The target was small ribosomal subunit protein uS19c.

Target sequence: MGRSLKKGPFVADSLLRKVEKQNATEDKSVIKTWSRSSTILPMMIGHTIAVHNGKVHIPVFLTEQMVGHKLGEFAPTRTFRGHIKDKKGTR

Starting antibody Fv, numbered sequentially along each chain: VH: QVQLVQSGAEVKKPGASVKVSCKASGYTLLGSYIHWVRQAPGQGLEWMGRIMYSDGAIKYAPRLQDRVTMTRDTSTSTVYMELSSLRSEDTAVYYCARTSVDGGKYISVWGQGTTVTVSS VL: DVVMTQSPLSLPVTLGQPASISCKSSQSLTNDKGNTYLNWFQQRPGQSPRRLIYKGEPDHSGVPDRFSGSGSGTDFTLKISRVEAEDVGVYYCMQNLHDPYTFGQGTRLEIK

Backbone model:
Amino acid sequence: MGRSLKKGPFVADSLLRKVEKQNATEDKSVIKTWSRSSTILPMMIGHTIAVHNGKVHIPVFLTEQMVGHKLGEFAPTRTFRGHIKDKKGTR
Amino acid sequence: QVQLVQSGAEVKKPGASVKVSCKASGYTLLGSYIHWVRQAPGQGLEWMGRIMYSDGAIKYAPRLQDRVTMTRDTSTSTVYMELSSLRSEDTAVYYCARTSVDGGKYISVWGQGTTVTVSS
Amino acid sequence: DVVMTQSPLSLPVTLGQPASISCKSSQSLTNDKGNTYLNWFQQRPGQSPRRLIYKGEPDHSGVPDRFSGSGSGTDFTLKISRVEAEDVGVYYCMQNLHDPYTFGQGTRLEIK
Repeated sequence: MGRSLKKGPFVADSLLRKVEKQNATEDKSVIKTWSRSSTILPMMIGHTIAVHNGKVHIPVFLTEQMVGHKLGEFAPTRTFRGHIKDKKGTR
Repeated sequence: QVQLVQSGAEVKKPGASVKVSCKASGYTLLGSYIHWVRQAPGQGLEWMGRIMYSDGAIKYAPRLQDRVTMTRDTSTSTVYMELSSLRSEDTAVYYCARTSVDGGKYISVWGQGTTVTVSS
Repeated sequence: DVVMTQSPLSLPVTLGQPASISCKSSQSLTNDKGNTYLNWFQQRPGQSPRRLIYKGEPDHSGVPDRFSGSGSGTDFTLKISRVEAEDVGVYYCMQNLHDPYTFGQGTRLEIK
């Protein structure tokens, strides 16, 4: 439900509140979210956020190098098939 | 091997302010809370408040909220605690402490303490 | 404010023997999900406090395995299975569920 952009990158409000509460009490519970478009913020580092990929929630442990990326980047949405070689063509 | 290094001892008169710094070395403070805790001579511990380093969100102990200010400077990995309108009862050792969860483990580190003496 | 009451306040112990410190809170520290927001700290003479236990788990800062914490609701215990000379100091419990966070009055552990 978070659509405000007035202070920076997008983060769903429900996700932000859950992370803030857990940070205040140092909880280790996995946080489920459907918000693939939420940006990973510094305050989220050290949490495990389970991101829905269309079928299941994929648990993602957040590290410093992930800051600025979107959660959905770490929970792929489709089955990979081996068509990469078909795109190799030139030298 | 995170270390928190606090600024040196201070002697102040009643009514003055004191600003204590707490600087991290070794690792980043991202994802960490920095707490401030004080200990009067011969007494136990009193929690003063905490700041979330990454976004600056703060909670103060209600008894001190009108006199305490916590800030951070992310460019230097430093947090500050300022206490105004000092009284003799504010004489104490002031500690900063980092708490975090890393890899599912609880981790804490404490600074060495800063002695603040308030005397007339 | 939540009152944290420790007993005993003074604990003389023989080297190598077990030690146990009690902490009681005026309100429950256990939430709906079973998480218990209880901390144990050690302060050696002349040193900063050090967290030993949080939520029943040892702090990942090098806490020796002879320290353990148990309890829920309002009654908590810190145990030292075999006291060593380096364990001399004051031990504090602390709650961080209710605002403001509050400490017990401390238990001084000394070697007989």

All structures and outcomes here are computed predictions, and none was confirmed by experiment.

## Round 1: H:Y33D

The first swap, H:Y33D, reduced predicted binding (H: and L: mark the antibody's heavy and light chains, while target residues have no prefix). It replaced an aromatic ring in CDR-H1 with a short acid. Neither version could be placed reliably on the target, so contacts offered no explanation. The starting design remained the incumbent.

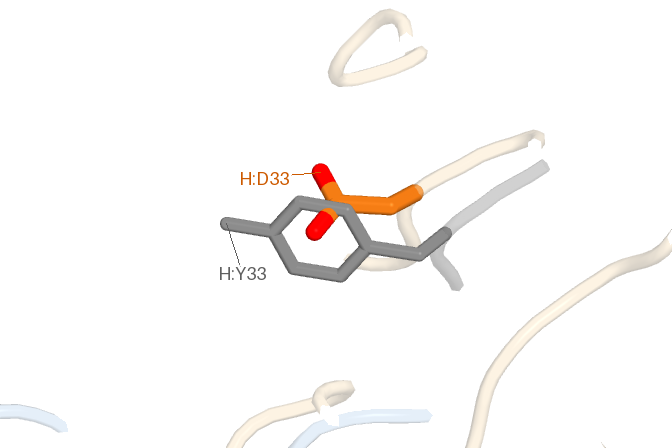
H:Y33D, with the old binder overlaid on the new pose, the old side chain gray and the new one orange; target residues, blue in close-ups, are too distant to appear. In every panel, a dashed line is a polar contact in that particular model; a bond that most other predictions lack is treated as absent in the text.

## Round 2: H:S100T + H:Y106H

Two CDR-H3 swaps, H:S100T + H:Y106H, improved predicted binding and were kept. One added a methyl group, and the other installed a smaller polar ring. The antibody now had a discernible pose, but neither residue touched the target consistently, leaving the source of the gain unclear.

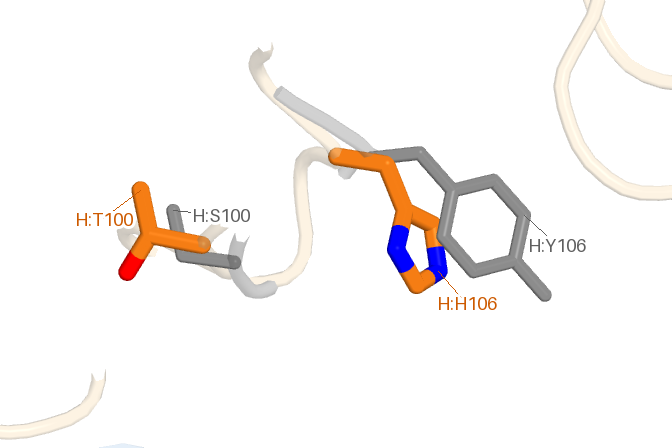
H:S100T + H:Y106H, with the old binder overlaid on the new pose and no target residue near enough to show.

## Round 3: L:L97K

With L:L97K in CDR-L3, predicted binding improved, giving a new incumbent. Neither leucine nor lysine held a steady contact, so the effect was probably indirect. Hydrogen bonds formed from H:Y33 to the backbone of E26, from H:T99 to E26 and from L:Y37 to D27. Meanwhile, H:R50 lost its salt bridge with E26, and H:S54 its hydrogen bond to the P42 backbone.

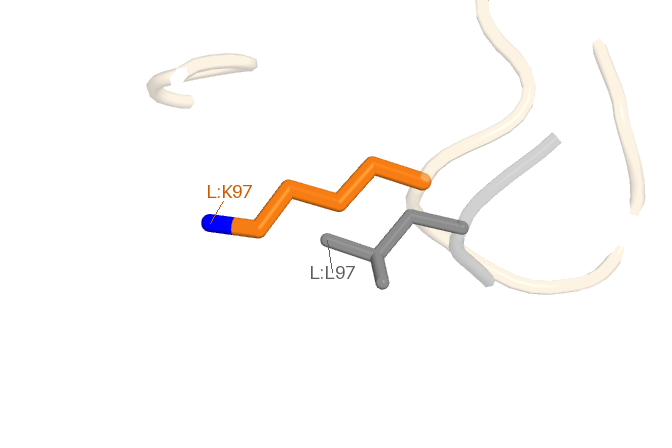
L:L97K, with no target residue close enough to draw.

## Round 4: H:T99W

H:T99W in CDR-H3 improved predicted binding and was carried forward. Threonine had hydrogen-bonded to E26, whereas tryptophan only grazed it. The pose shifted, bringing H:Y33 against A24 and H:M52 against M43, while H:T28 left E64 and H:Y33 lost its bonds to the Q22 and N23 backbones.

The bulky ring may have favored a position with better nonpolar packing, even though the move put the acidic H:D55 near the similarly charged E20.

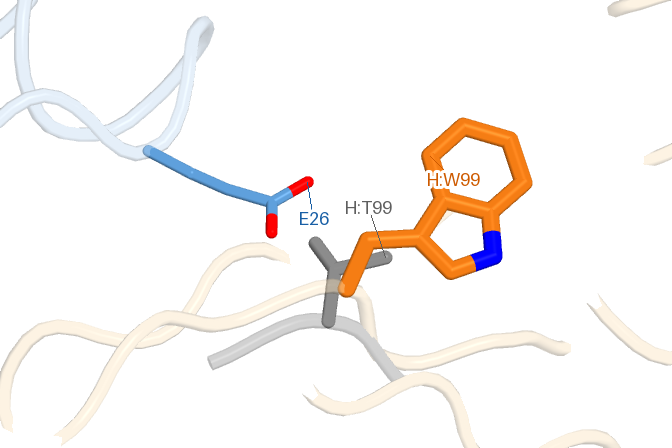
H:T99W beside target E26, with the old binder overlaid on the new pose.

## Round 5: H:T100K + H:V101I

The pair H:T100K + H:V101I reduced predicted binding and was dropped. Lysine reached N23, while isoleucine retained valine's contacts with E26 and K28 and added a backbone hydrogen bond with N23. However, the pose moved, separating H:M52 from N23 and M43, and H:Y33 from N23. Those losses may have outweighed what CDR-H3 gained.

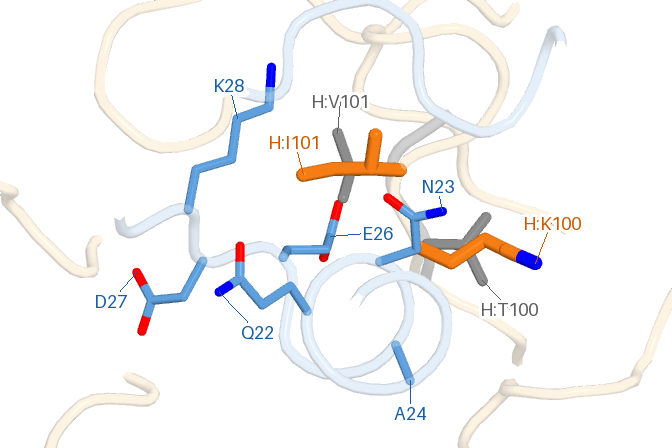
H:T100K + H:V101I near target N23, E26 and K28, with the old binder overlaid on the new pose.

## Round 6: H:T100I

On its own, H:T100I sharply reduced predicted binding, so threonine stayed. Isoleucine is also branched, but is larger and lacks the hydroxyl. Both merely brushed E26, and new packing even appeared between H:S54 and P42 and between H:W99 and E26. The contacts did not account for the drop.

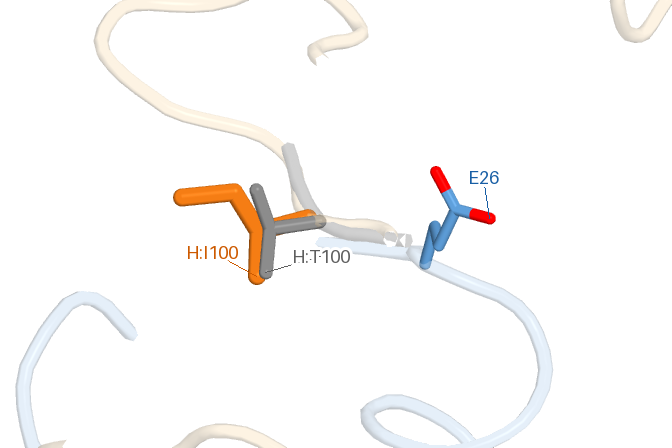
H:T100I beside target E26.

## Round 7: H:W99S + H:V101I

After H:W99S + H:V101I, predicted binding was greatly reduced, and the incumbent stood. Serine restored a hydrogen bond to E26, but the pose shifted, and isoleucine lay against G46 and H47 instead of E26 and K28. H:Y33 left A24 and H:M52 left M43, undoing the packing gained in round 4. This fit the idea that bulk at H:99 mattered more than a hydrogen bond, although H:V101I may have contributed.

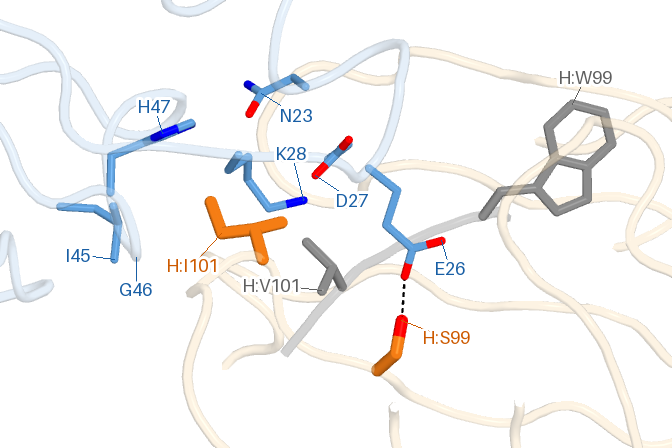
H:W99S + H:V101I with target residues including E26, K28, G46 and H47.

## Round 8: H:G31R + H:T100S

Combining H:G31R + H:T100S reduced predicted binding steeply, and neither was kept. The CDR-H1 glycine had skimmed N23, P42 and M43, while the much longer arginine rested on M43, G46 and H47. H:M52 lost M43, perhaps displaced by arginine, and the L:K97 backbone lost a hydrogen bond to K21. Serine hardly touched E26, like threonine before it, but that position had already proved sensitive.

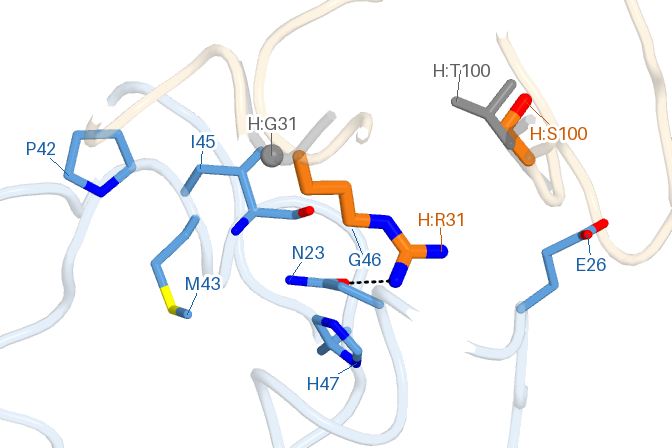
H:G31R + H:T100S with target residues including E26, M43, G46 and H47.

## Round 9: H:T100N + L:Y37R

H:T100N + L:Y37R left predicted binding much reduced and was discarded. In CDR-L1, tyrosine had lain against T25 and D27 and hydrogen-bonded to D27. Arginine might seem a natural partner for that acid, yet it bonded only to the T25 backbone. Asparagine found no steady partner, and the shifted pose cost H:Y33 and H:M52 their packing with A24 and M43. Either swap could have been responsible.

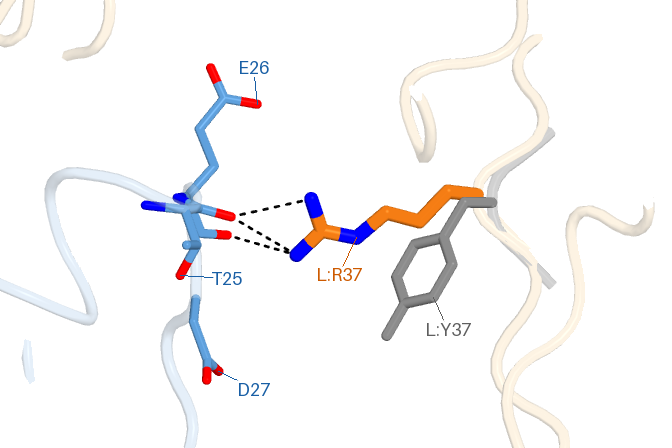
L:Y37R near target T25, E26 and D27, with the old binder overlaid on the new pose.

## Round 10: L:Y54S + L:K55Y

The adjacent swaps L:Y54S + L:K55Y strongly reduced predicted binding, leaving the incumbent in place. Serine lost the framework tyrosine's packing with T25 and E26 and its hydrogen bond to the T25 backbone. The new CDR-L2 tyrosine took over that bond and the E26 contact, but could not replace lysine's salt bridge with D27. The missing charge pair probably hurt, as may a change of pose that pulled H:M52 off N23 and M43.

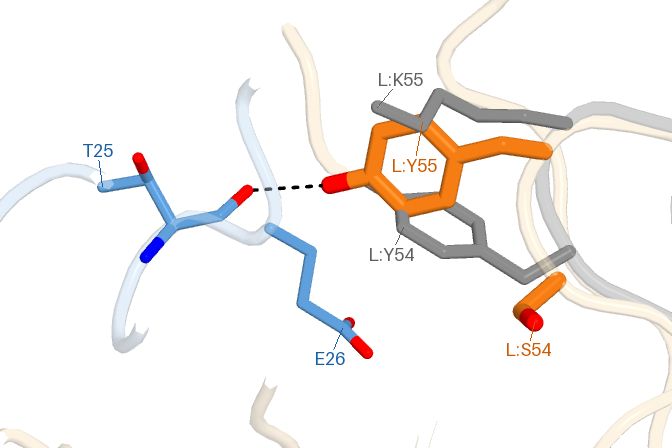
L:Y54S + L:K55Y near target T25 and E26, with the old binder overlaid on the new pose.

## Round 11: H:D55E

In CDR-H2, H:D55E improved predicted binding and joined the incumbent. Aspartate had sat close to the negative charge of E20. Glutamate, one methylene longer, nestled against L41 and M43 and hydrogen-bonded to the M43 backbone. Since its charge was the same, the benefit likely came from reach, which exchanged a repulsion for useful contacts.

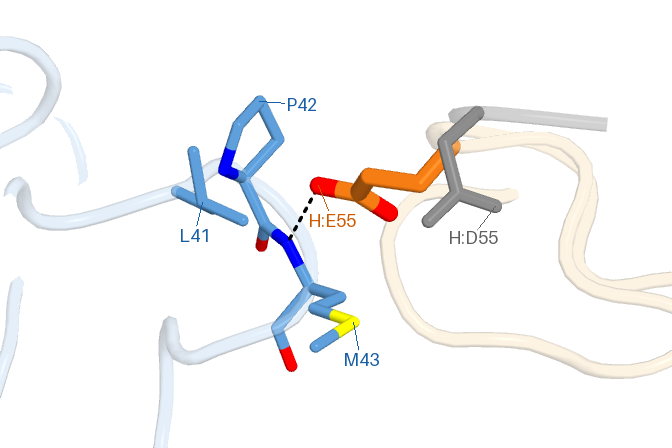
H:D55E beside target L41, P42 and M43.

## Round 12: H:A57L + L:Y101F

With H:A57L + L:Y101F, predicted binding improved, and both were retained. Alanine in CDR-H2 had scarcely reached E20, but leucine pressed against E20 and M43, extending the nonpolar cover around that methionine. In CDR-L3, phenylalanine traded tyrosine's hydrogen bond to the A24 backbone for packing against A24. L:N96 bonded to that backbone instead, and H:S54 met P42. Closer packing plausibly helped, though neither swap was tested alone.

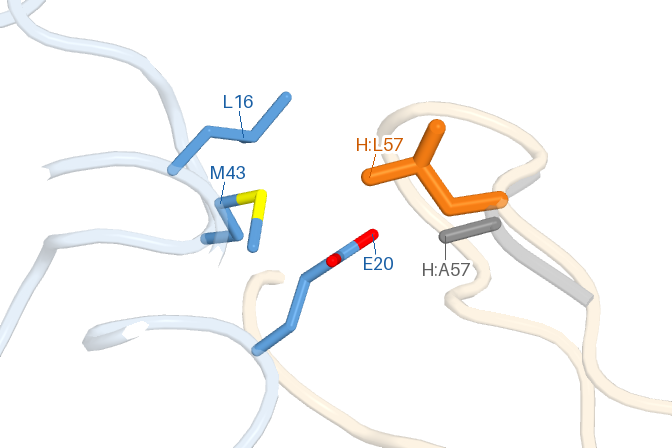
H:A57L beside target L16, E20 and M43.

## Round 13: H:G31K + L:Y54G

H:G31K + L:Y54G reduced predicted binding and was set aside. Lysine leaned on M43 and I45, but glycine gave up the tyrosine's hold on T25 and E26, and L:N96 lost its bond to A24. E20 gained a hydrogen bond from H:Y33 and a salt bridge with H:R50, apparently too little to compensate.

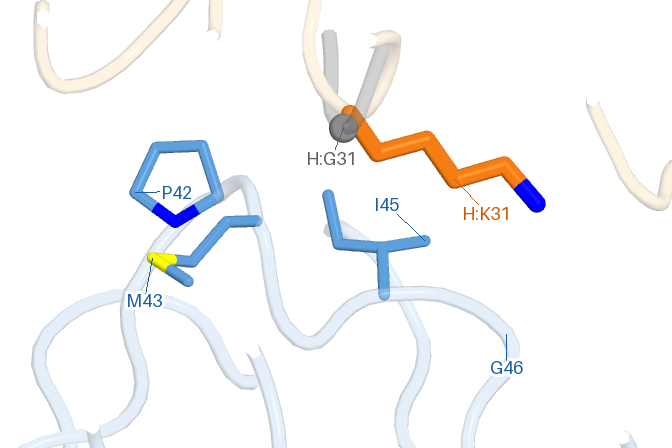
H:G31K near target P42, M43, I45 and G46.

## Round 14: H:E55D + H:H106F

Under H:E55D + H:H106F, predicted binding was reduced and the incumbent held. Aspartate kept the M43 contacts but fell short of L41, consistent with the value of length in round 11. In CDR-H3, histidine by now hydrogen-bonded to E26, whereas phenylalanine could only rest against it. Both losses may have mattered.

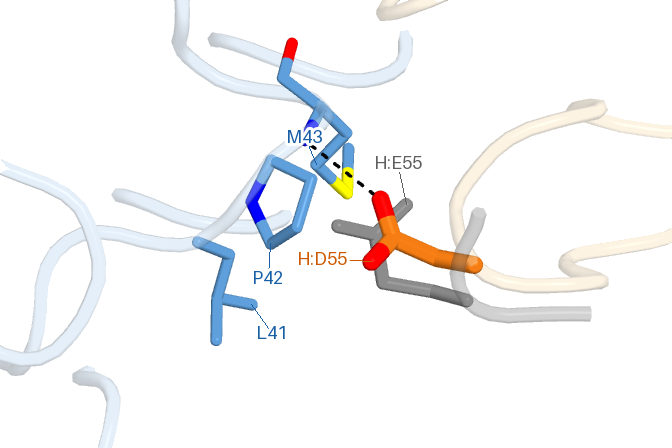
H:E55D beside target L41, P42 and M43.

## Round 15: H:S54T + H:E55F

The CDR-H2 pair H:S54T + H:E55F reduced predicted binding and was not adopted. Threonine lost serine's contact with P42. Phenylalanine still covered L41 and M43 but lacked glutamate's hydrogen bond to the M43 backbone, suggesting that nonpolar contact alone was not enough. L:N96 and L:F101 also let go of A24.

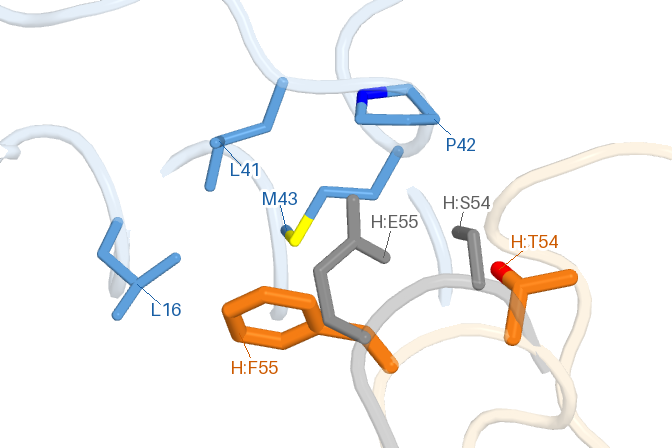
H:S54T + H:E55F near target L16, L41, P42 and M43.

## The resulting design

The round 12 design was best overall, with a confidently modelled interface and predicted binding greatly improved over the start. It carried H:D55E + H:A57L + H:T99W + H:S100T + H:Y106H + L:L97K + L:Y101F.

Final sequence: VH: QVQLVQSGAEVKKPGASVKVSCKASGYTLLGSYIHWVRQAPGQGLEWMGRIMYSEGLIKYAPRLQDRVTMTRDTSTSTVYMELSSLRSEDTAVYYCARWTVDGGKHISVWGQGTTVTVSS VL: DVVMTQSPLSLPVTLGQPASISCKSSQSLTNDKGNTYLNWFQQRPGQSPRRLIYKGEPDHSGVPDRFSGSGSGTDFTLKISRVEAEDVGVYYCMQNKHDPFTFGQGTRLEIK

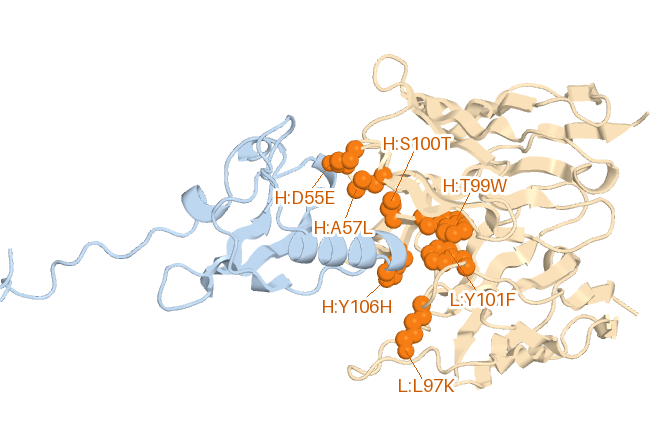
The final complex, with the target pale blue, the binder pale orange and side chains changed from the start shown as orange spheres.

## What the predictions favored

Around target L41, P42 and M43, the predictions favored nonpolar side chains at H:L30, H:M52 and H:L57, a small H:S54, and the reach and hydrogen bonding of H:E55. Target A24 was met by the aromatic H:Y33 and L:F101.

The stretch from T25 to D27 called for polar partners: tyrosines at L:Y37 and L:Y54, a hydrogen-bonding ring at H:H106, and positive charges at L:R51 and L:K55 to pair with E26 and D27. In CDR-H3, H:V101 lay against E26 and K28, while bulky H:W99 and compact H:T100 were preferred despite little direct contact.

The predictions argued against replacing H:T100 and, on evidence from paired swaps only, against long basic residues at H:G31 or removing L:Y37 or L:Y54. They also disfavored swaps that pulled H:M52 away from M43, even when new hydrogen bonds formed in return.